A tyrosine on one of the target's helices lies against the binder's third helix, offering both a flat ring and a hydrogen-bonding hydroxyl. The target is a PadR N-terminal domain-containing transcription regulator from Bacillales, and the binder is a 77-residue miniprotein. All structures and binding effects here are computed, not measured.

Target sequence: MSIQIVILGLLKEKEYHPYEMKKVILEHKWDQLFPVTDGNLYHAIRKLEKHKWIQAEKQEQVNNRPNRTVYQITDEGKHQLSEEIIEVFKKRMPEPRSLYPALLFIESPEIPAASEHIKAWISELKAESELQHDYQSVIPNLIQEHYKGLNEFYMNWFMKILQALEEKK

Starting binder: SKEEEAKAELLKELAALQKEAAEFIDKPEKTIEEIKAMLKKVDRVLDKLYDLNMSGKTMTLRFQRDVIMLQLAKAEQ

The predicted pose of the binder on its target:
Amino acid sequence: MSIQIVILGLLKEKEYHPYEMKKVILEHKWDQLFPVTDGNLYHAIRKLEKHKWIQAEKQEQVNNRPNRTVYQITDEGKHQLSEEIIEVFKKRMPEPRSLYPALLFIESPEIPAASEHIKAWISELKAESELQHDYQSVIPNLIQEHYKGLNEFYMNWFMKILQALEEKK
Amino acid sequence: SKEEEAKAELLKELAALQKEAAEFIDKPEKTIEEIKAMLKKVDRVLDKLYDLNMSGKTMTLRFQRDVIMLQLAKAEQ
Repeated sequence: MSIQIVILGLLKEKEYHPYEMKKVILEHKWDQLFPVTDGNLYHAIRKLEKHKWIQAEKQEQVNNRPNRTVYQITDEGKHQLSEEIIEVFKKRMPEPRSLYPALLFIESPEIPAASEHIKAWISELKAESELQHDYQSVIPNLIQEHYKGLNEFYMNWFMKILQALEEKK
Repeated sequence: SKEEEAKAELLKELAALQKEAAEFIDKPEKTIEEIKAMLKKVDRVLDKLYDLNMSGKTMTLRFQRDVIMLQLAKAEQ
């Protein structure tokens, strides 16, 4: 999931050989944010090519490099990238690092739909923050307070994201 | 629409389960079997919320699940 957004996002900027993509991922330490292995990178590339979201441009001899397959994003791939970015905000997974690939590659076409999902998410978090139960023992109340604190933090963080996306629009 | 009806039904189920789980957490004596049964109920509703893209409504059940899991661990000690 996250690896597909990264591959399509990189290929939207320029053509890459798979080794070059791996080099960029490692240089930026993105492999520390989500699992990336040689195996799952090449598997994702084959899947994207099978769907025709990327296509091979063979026999590239631009920089005295050996003949190697260079990939480029297709129009269908650009559409798929937009859909996957928006899907990240639609799913609203509780793990905040799950947003990072989408935040890295979101651009003007995705912002209206992503913003609507973020607004809906903020509304849900506001309703959740109003729920309170006074448990009879200390530990359940402490765990409740921990969750409420995280909820308030994420709500404020999402409002900042929404503001940033509106300014980029 | 069918999705709007499913969401409305799920919200009623969620509210009822949140109340049931709160009372269960405060219940002084619980069997391992009862605790596991409550976890299955909580997990079923959490799965429905995720399937309908309602993860923003999961906070209460998620912390209740964590508490019930701790009660299970203590009971199994």

That tyrosine is Tyr147. Below, residues numbered up to 77 are the binder's, and higher numbers are the target's. Each variant is built on and compared with the working design, the best one so far.

## Variant 1

Asp26, in binder helix 1, rests against target Tyr135 and Gln136 and hydrogen-bonds to the Gln136 backbone. What is Asp26→Gln likely to do to binding?

Prediction: Likely diminish it. Gln keeps that bond and adds one to the Asp134 backbone, but no longer packs against Gln136. Its extra length or missing charge may suit this loop poorly. Asp stays.

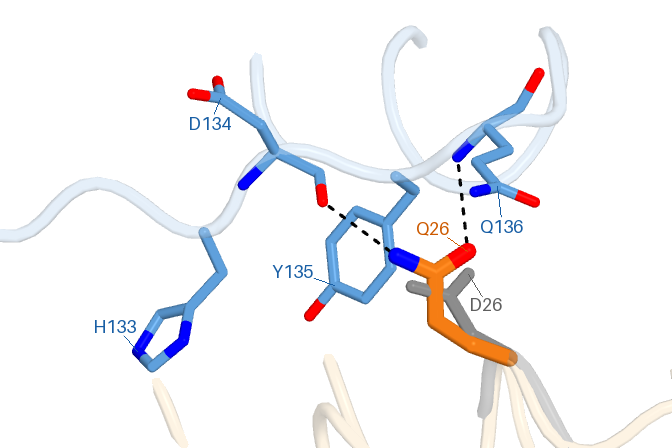
Asp26→Gln beside His133, Asp134, Tyr135 and Gln136, with the old side chain gray, the new one orange and target residues blue. In every panel, a dashed line is a polar contact in that particular model; a bond that most other predictions lack is treated as absent in the text.

## Variant 2

In helix 3, Ser55 bonds to the target backbone at Lys91 and Arg92, Lys57 touches Glu124, and Phe63 sits among Tyr135, Ile143, Gln144 and Tyr147. Tighter or looser binding after Ser55→Tyr + Lys57→Leu + Phe63→Leu?

Prediction: Neither, really. Tyr55 trades the backbone bonds for packing against Arg92, Pro94 and Trp121. Leu57 still touches Glu124, and Leu63 loses Ile143. Gains and losses may cancel, and none of the changes is kept.

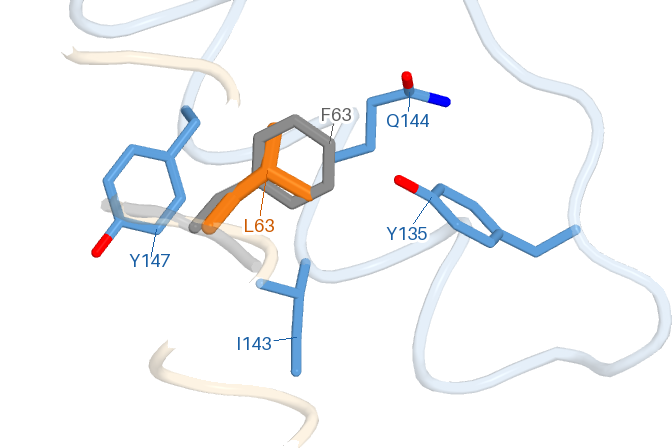
Phe63→Leu among target Tyr135, Ile143, Gln144 and Tyr147.

## Variant 3

With Asp26→Asn, replacing the acid that bonds to the target's Gln136 backbone, does the binder hold on any differently?

Prediction: Yes, it loses some hold. Asn keeps Asp's contacts and adds a bond to the Asp134 backbone, so contacts don't explain the drop. Since both amides fall behind, the negative charge may matter. Asp stays.

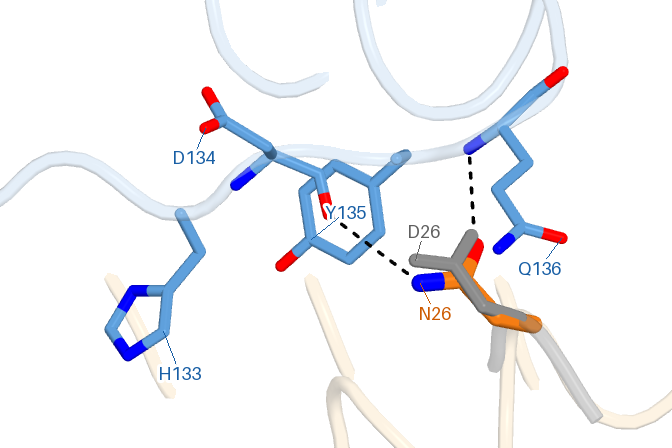
Asp26→Asn beside target His133, Asp134, Tyr135 and Gln136.

## Variant 4

Gln18 in helix 1 grazes target Glu128 and Leu131. In helix 3, Thr58 grazes Glu128, and Arg62 lies against Pro94 and Tyr147. Does Gln18→Arg + Thr58→Ser + Arg62→Phe at least match the working design?

Prediction: Yes, and surpasses it. Arg18 forms a salt bridge with Glu128 and packs against Leu131, Phe62 meets the same two rings as before, and Ser58 stays marginal. Binder Tyr50 and Asn53 gain bonds to Lys91, while Ser55 loses its backbone bonds. Both the charge pair and the nonpolar ring could help, though neither is isolated. All three changes carry forward.

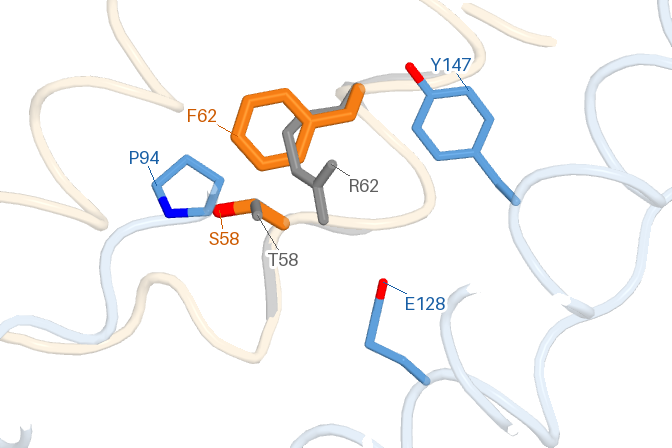
Arg62→Phe and Thr58→Ser with target Pro94, Glu128 and Tyr147.

## Variant 5

Asp26 holds the target's Gln136 backbone, Lys57 touches Glu124, and Met59 in helix 3 lies across Glu128, Tyr147, Lys148 and Asn151. What should Asp26→Leu + Lys57→Gln + Met59→His do to binding?

Prediction: Likely diminish it sharply. No reliable bound arrangement emerges, and the variant is dropped. Leu's side chain cannot hydrogen-bond, and a rigid His may fit badly where flexible Met lay, but the blame cannot be divided.

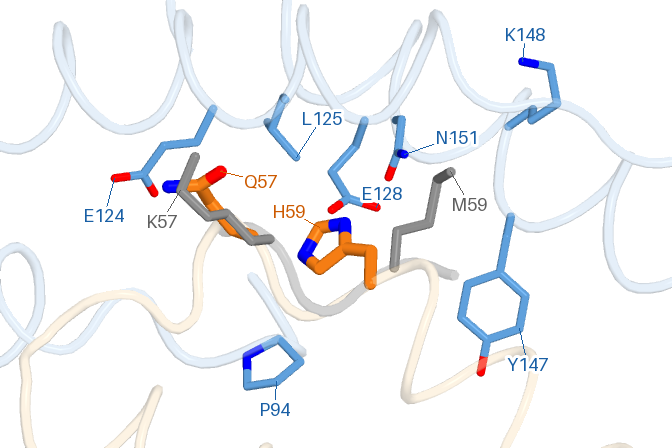
Met59→His and Lys57→Gln near target Glu124, Glu128, Tyr147, Lys148 and Asn151.

## Variant 6

Phe63 now packs against target Tyr135, Gln144 and Tyr147. Tighter or looser after Phe63→His?

Prediction: Tighter. His keeps those neighbours, reaches Ile143 and hydrogen-bonds to Tyr135. A ring that both packs and bonds appears to suit this partly polar pocket. His63 joins the working design.

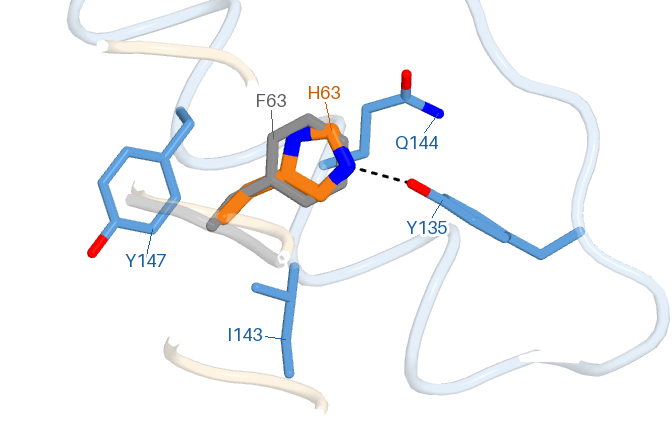
Phe63→His among target Tyr135, Ile143, Gln144 and Tyr147.

## Variant 7

Asp66, in helix 3, touches target Tyr147 and hydrogen-bonds to it. Does Asp66→Gln alter the binder's hold?

Prediction: Yes, it weakens. Gln still touches the tyrosine but loses the bond, probably because a short carboxylate is better placed to meet the hydroxyl. Asp stays.

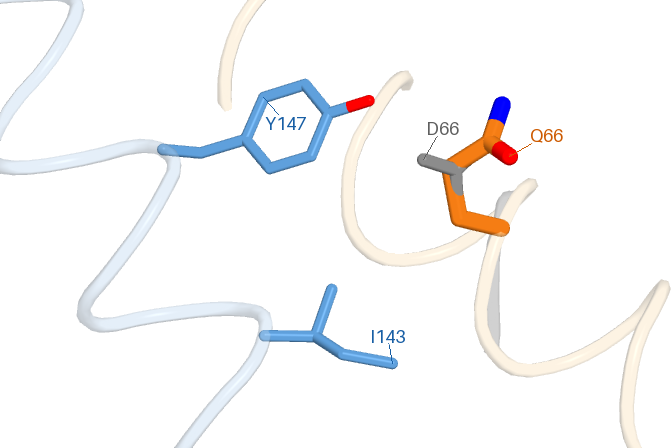
Asp66→Gln beside target Ile143 and Tyr147.

## Variant 8

Arg18 pairs with target Glu128, Asn53 in a binder loop contacts Lys90, Lys91 and Arg92, and Asp66 bonds to Tyr147. Is Arg18→Asn + Asn53→Ser + Asp66→Arg at least as good as the working design?

Prediction: No, it falls far short. Asn18 makes no lasting contact, Ser53 keeps only Lys90, and Arg66 leaves Tyr147 for Ile143. Binder Met59 also slips off Glu128 and Tyr147. Losing several polar anchors together probably explains the drop, and nothing is kept.

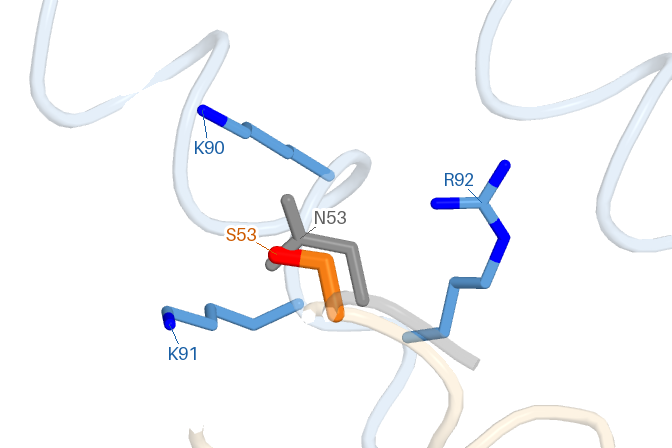
Asn53→Ser beside target Lys90, Lys91 and Arg92.

## Variant 9

Besides Arg18's salt bridge to target Glu128, Ile25 in helix 1 rests on Tyr135 and Pro140, and Phe62 on Tyr147. How is Arg18→Thr + Ile25→Lys + Phe62→Leu likely to affect binding?

Prediction: It likely weakens it greatly. The binder's position becomes uncertain, so new contacts cannot be read. Removing the salt bridge and putting a charge on a nonpolar patch are both plausible causes. The working design stands.

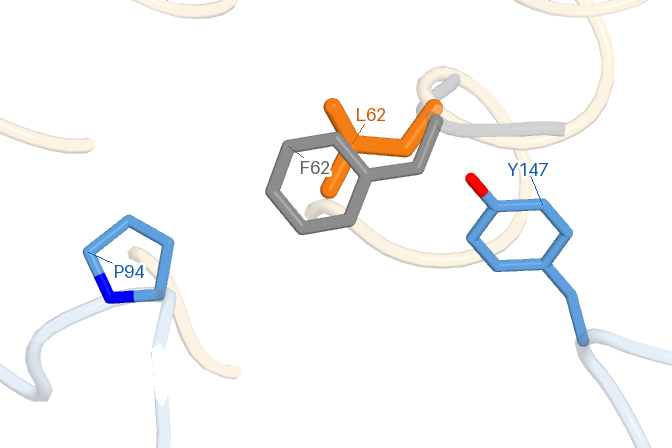
Phe62→Leu near target Pro94 and Tyr147, with the variant laid onto the earlier design's pose.

## Variant 10

Leu10 in helix 1 has no stable target contact, Ser55 now only brushes Lys91, Arg92 and Glu124, and Lys57 touches Glu124. Tighter or looser after Leu10→Val + Ser55→Asn + Lys57→Tyr?

Prediction: Tighter. Asn55 packs against Arg92 and bonds to its backbone, Tyr57 lies against Glu124, and Val10 stays out of contact. The amide's reach to the target loop is a plausible reason, but it is not tested alone. All three changes carry forward.

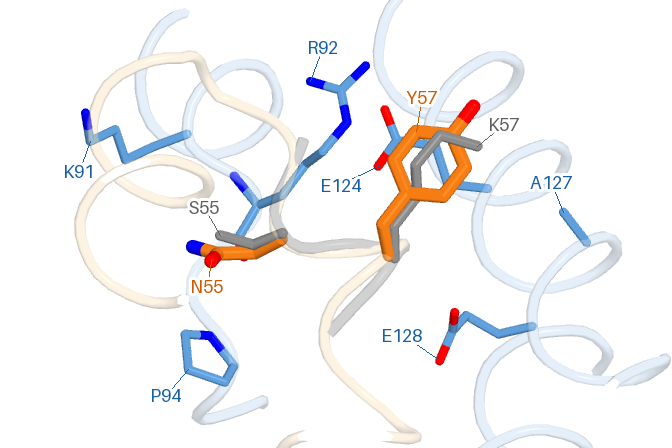
Ser55→Asn and Lys57→Tyr near target Lys91, Arg92 and Glu124.

## Variant 11

Early in helix 3, Met54 skims target Arg92 and Glu124, and Gly56 bonds to Glu124 through its backbone. Further along, Asp66 bonds to Tyr147. Does the binder hold differently with Met54→Phe + Gly56→Asp + Asp66→Glu?

Prediction: Yes, it loses much of its hold, and no trustworthy complex emerges. Asp56 would put bulk and negative charge beside Glu124, and Glu66 may be too long, though any of the changes could be responsible. None is kept.

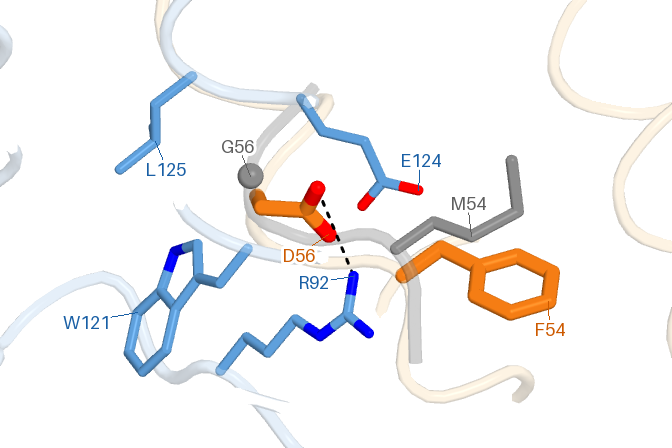
Gly56→Asp and Met54→Phe near target Arg92, Trp121, Glu124 and Leu125.

## Variant 12

Ala22 in helix 1 touches target His133, Asn55 bonds to the Arg92 backbone, and Ser58 is barely within reach of Glu128. Does Ala22→Phe + Asn55→Pro + Ser58→Gly at least equal the working design?

Prediction: No, it falls well short. Phe22 adds contact with Tyr135 and Pro55 with Trp121, while Gly58 stays marginal. However, the Arg92 bond disappears, as do the bonds from binder Tyr50 and Asn53 to Lys91. Pro and Gly may unsettle the start of helix 3. The variant is dropped.

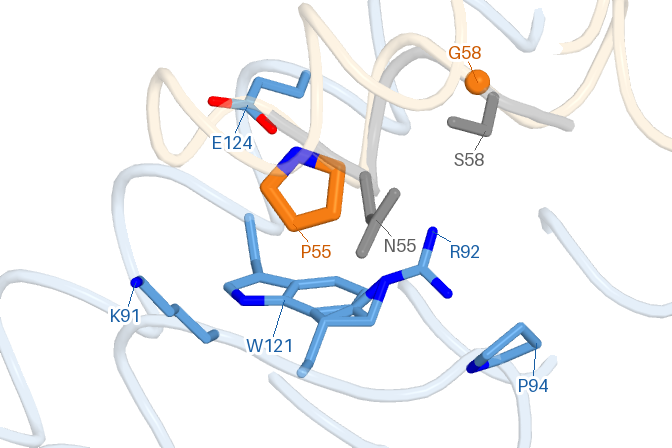
Asn55→Pro and Ser58→Gly near target Lys91, Arg92, Trp121 and Glu124.

## Variant 13

Asp26 bonds to the target's Gln136 backbone, Asn53 to Lys91, and Asp66 to Tyr147. What is Asp26→Ser + Asn53→Tyr + Asp66→Ser likely to do?

Prediction: Likely diminish binding. Tyr53 gains bonds to Glu87 and Arg92 but loses the one to Lys91, as does binder Tyr50. Ser66 still bonds to Tyr147, while Ser26 only grazes Tyr135. Losing Asp26 is a reasonable suspect, given the single changes there. Nothing carries forward.

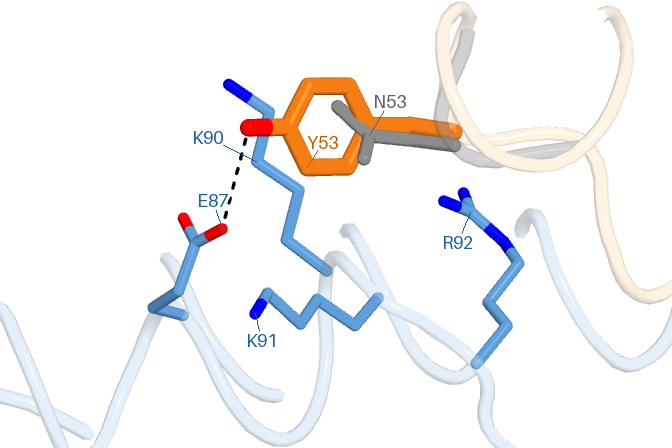
Asn53→Tyr beside target Glu87, Lys90, Lys91 and Arg92.

## Variant 14

Met54 skims target Arg92 and Glu124, Phe62 packs against Pro94 and Tyr147, and Leu70 in helix 3 brushes Ile143. Tighter or looser after Met54→Glu + Phe62→Leu + Leu70→Ile?

Prediction: Looser. Glu54 sits close to Glu124, while Leu62 and Ile70 keep the old neighbours. Binder Asn55 loses its Arg92 bond, and Met59 leaves Tyr147. Repulsion between the glutamates may contribute, as may the lost ring. The working design stands.

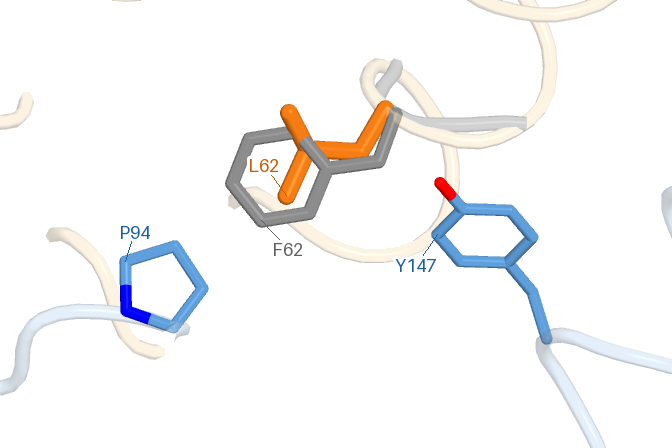
Phe62→Leu beside target Pro94 and Tyr147.

## Variant 15

Ile25 rests on target Tyr135 and Pro140. Does the binder hold on any differently with Ile25→Val?

Prediction: Not really; about the same as before. Val touches both residues, suggesting that a smaller branched, nonpolar side chain suffices. Ile stays.

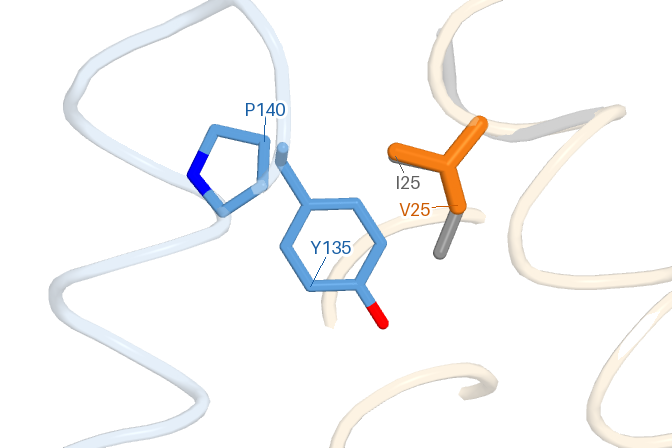
Ile25→Val beside target Tyr135 and Pro140.

## What the target wants

Variant 10 is the best overall, with a confidently modelled interface and much better predicted binding than the start. It carries Leu10→Val + Gln18→Arg + Ser55→Asn + Lys57→Tyr + Thr58→Ser + Arg62→Phe + Phe63→His.

Final binder: SKEEEAKAEVLKELAALRKEAAEFIDKPEKTIEEIKAMLKKVDRVLDKLYDLNMNGYSMTLFHQRDVIMLQLAKAEQ

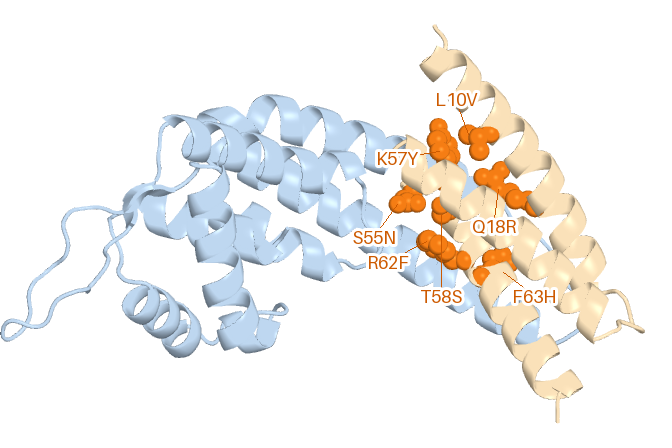
The final complex, with the target pale blue, the binder pale orange and side chains that differ from the start as orange spheres.

The predictions favor a helix 3 that covers target Tyr147 with Met59, Phe62, His63 and Asp66, with nonpolar Val67 against Pro140 and Ile143. Single changes support a hydrogen-bonding ring at binder position 63 and Asp over Gln at 66. In helix 1, they favor Asp over either amide at 26 and allow Ile or Val at 25.

Grouped changes give less certain support to positively charged Arg18 opposite target Glu128, Asn53 and Asn55 bonding to Lys91 and Arg92, and Tyr57 against Glu124. The model also has binder Tyr50 bonding to Lys91, Gly56 to Glu124 and Thr60 to Glu128.

The same grouped variants argue tentatively against acids near target Glu124, a charge at binder position 25, and Pro55 with Gly58. Extra contacts alone do not ensure better predicted binding, so the polar anchors are worth preserving as packing is added.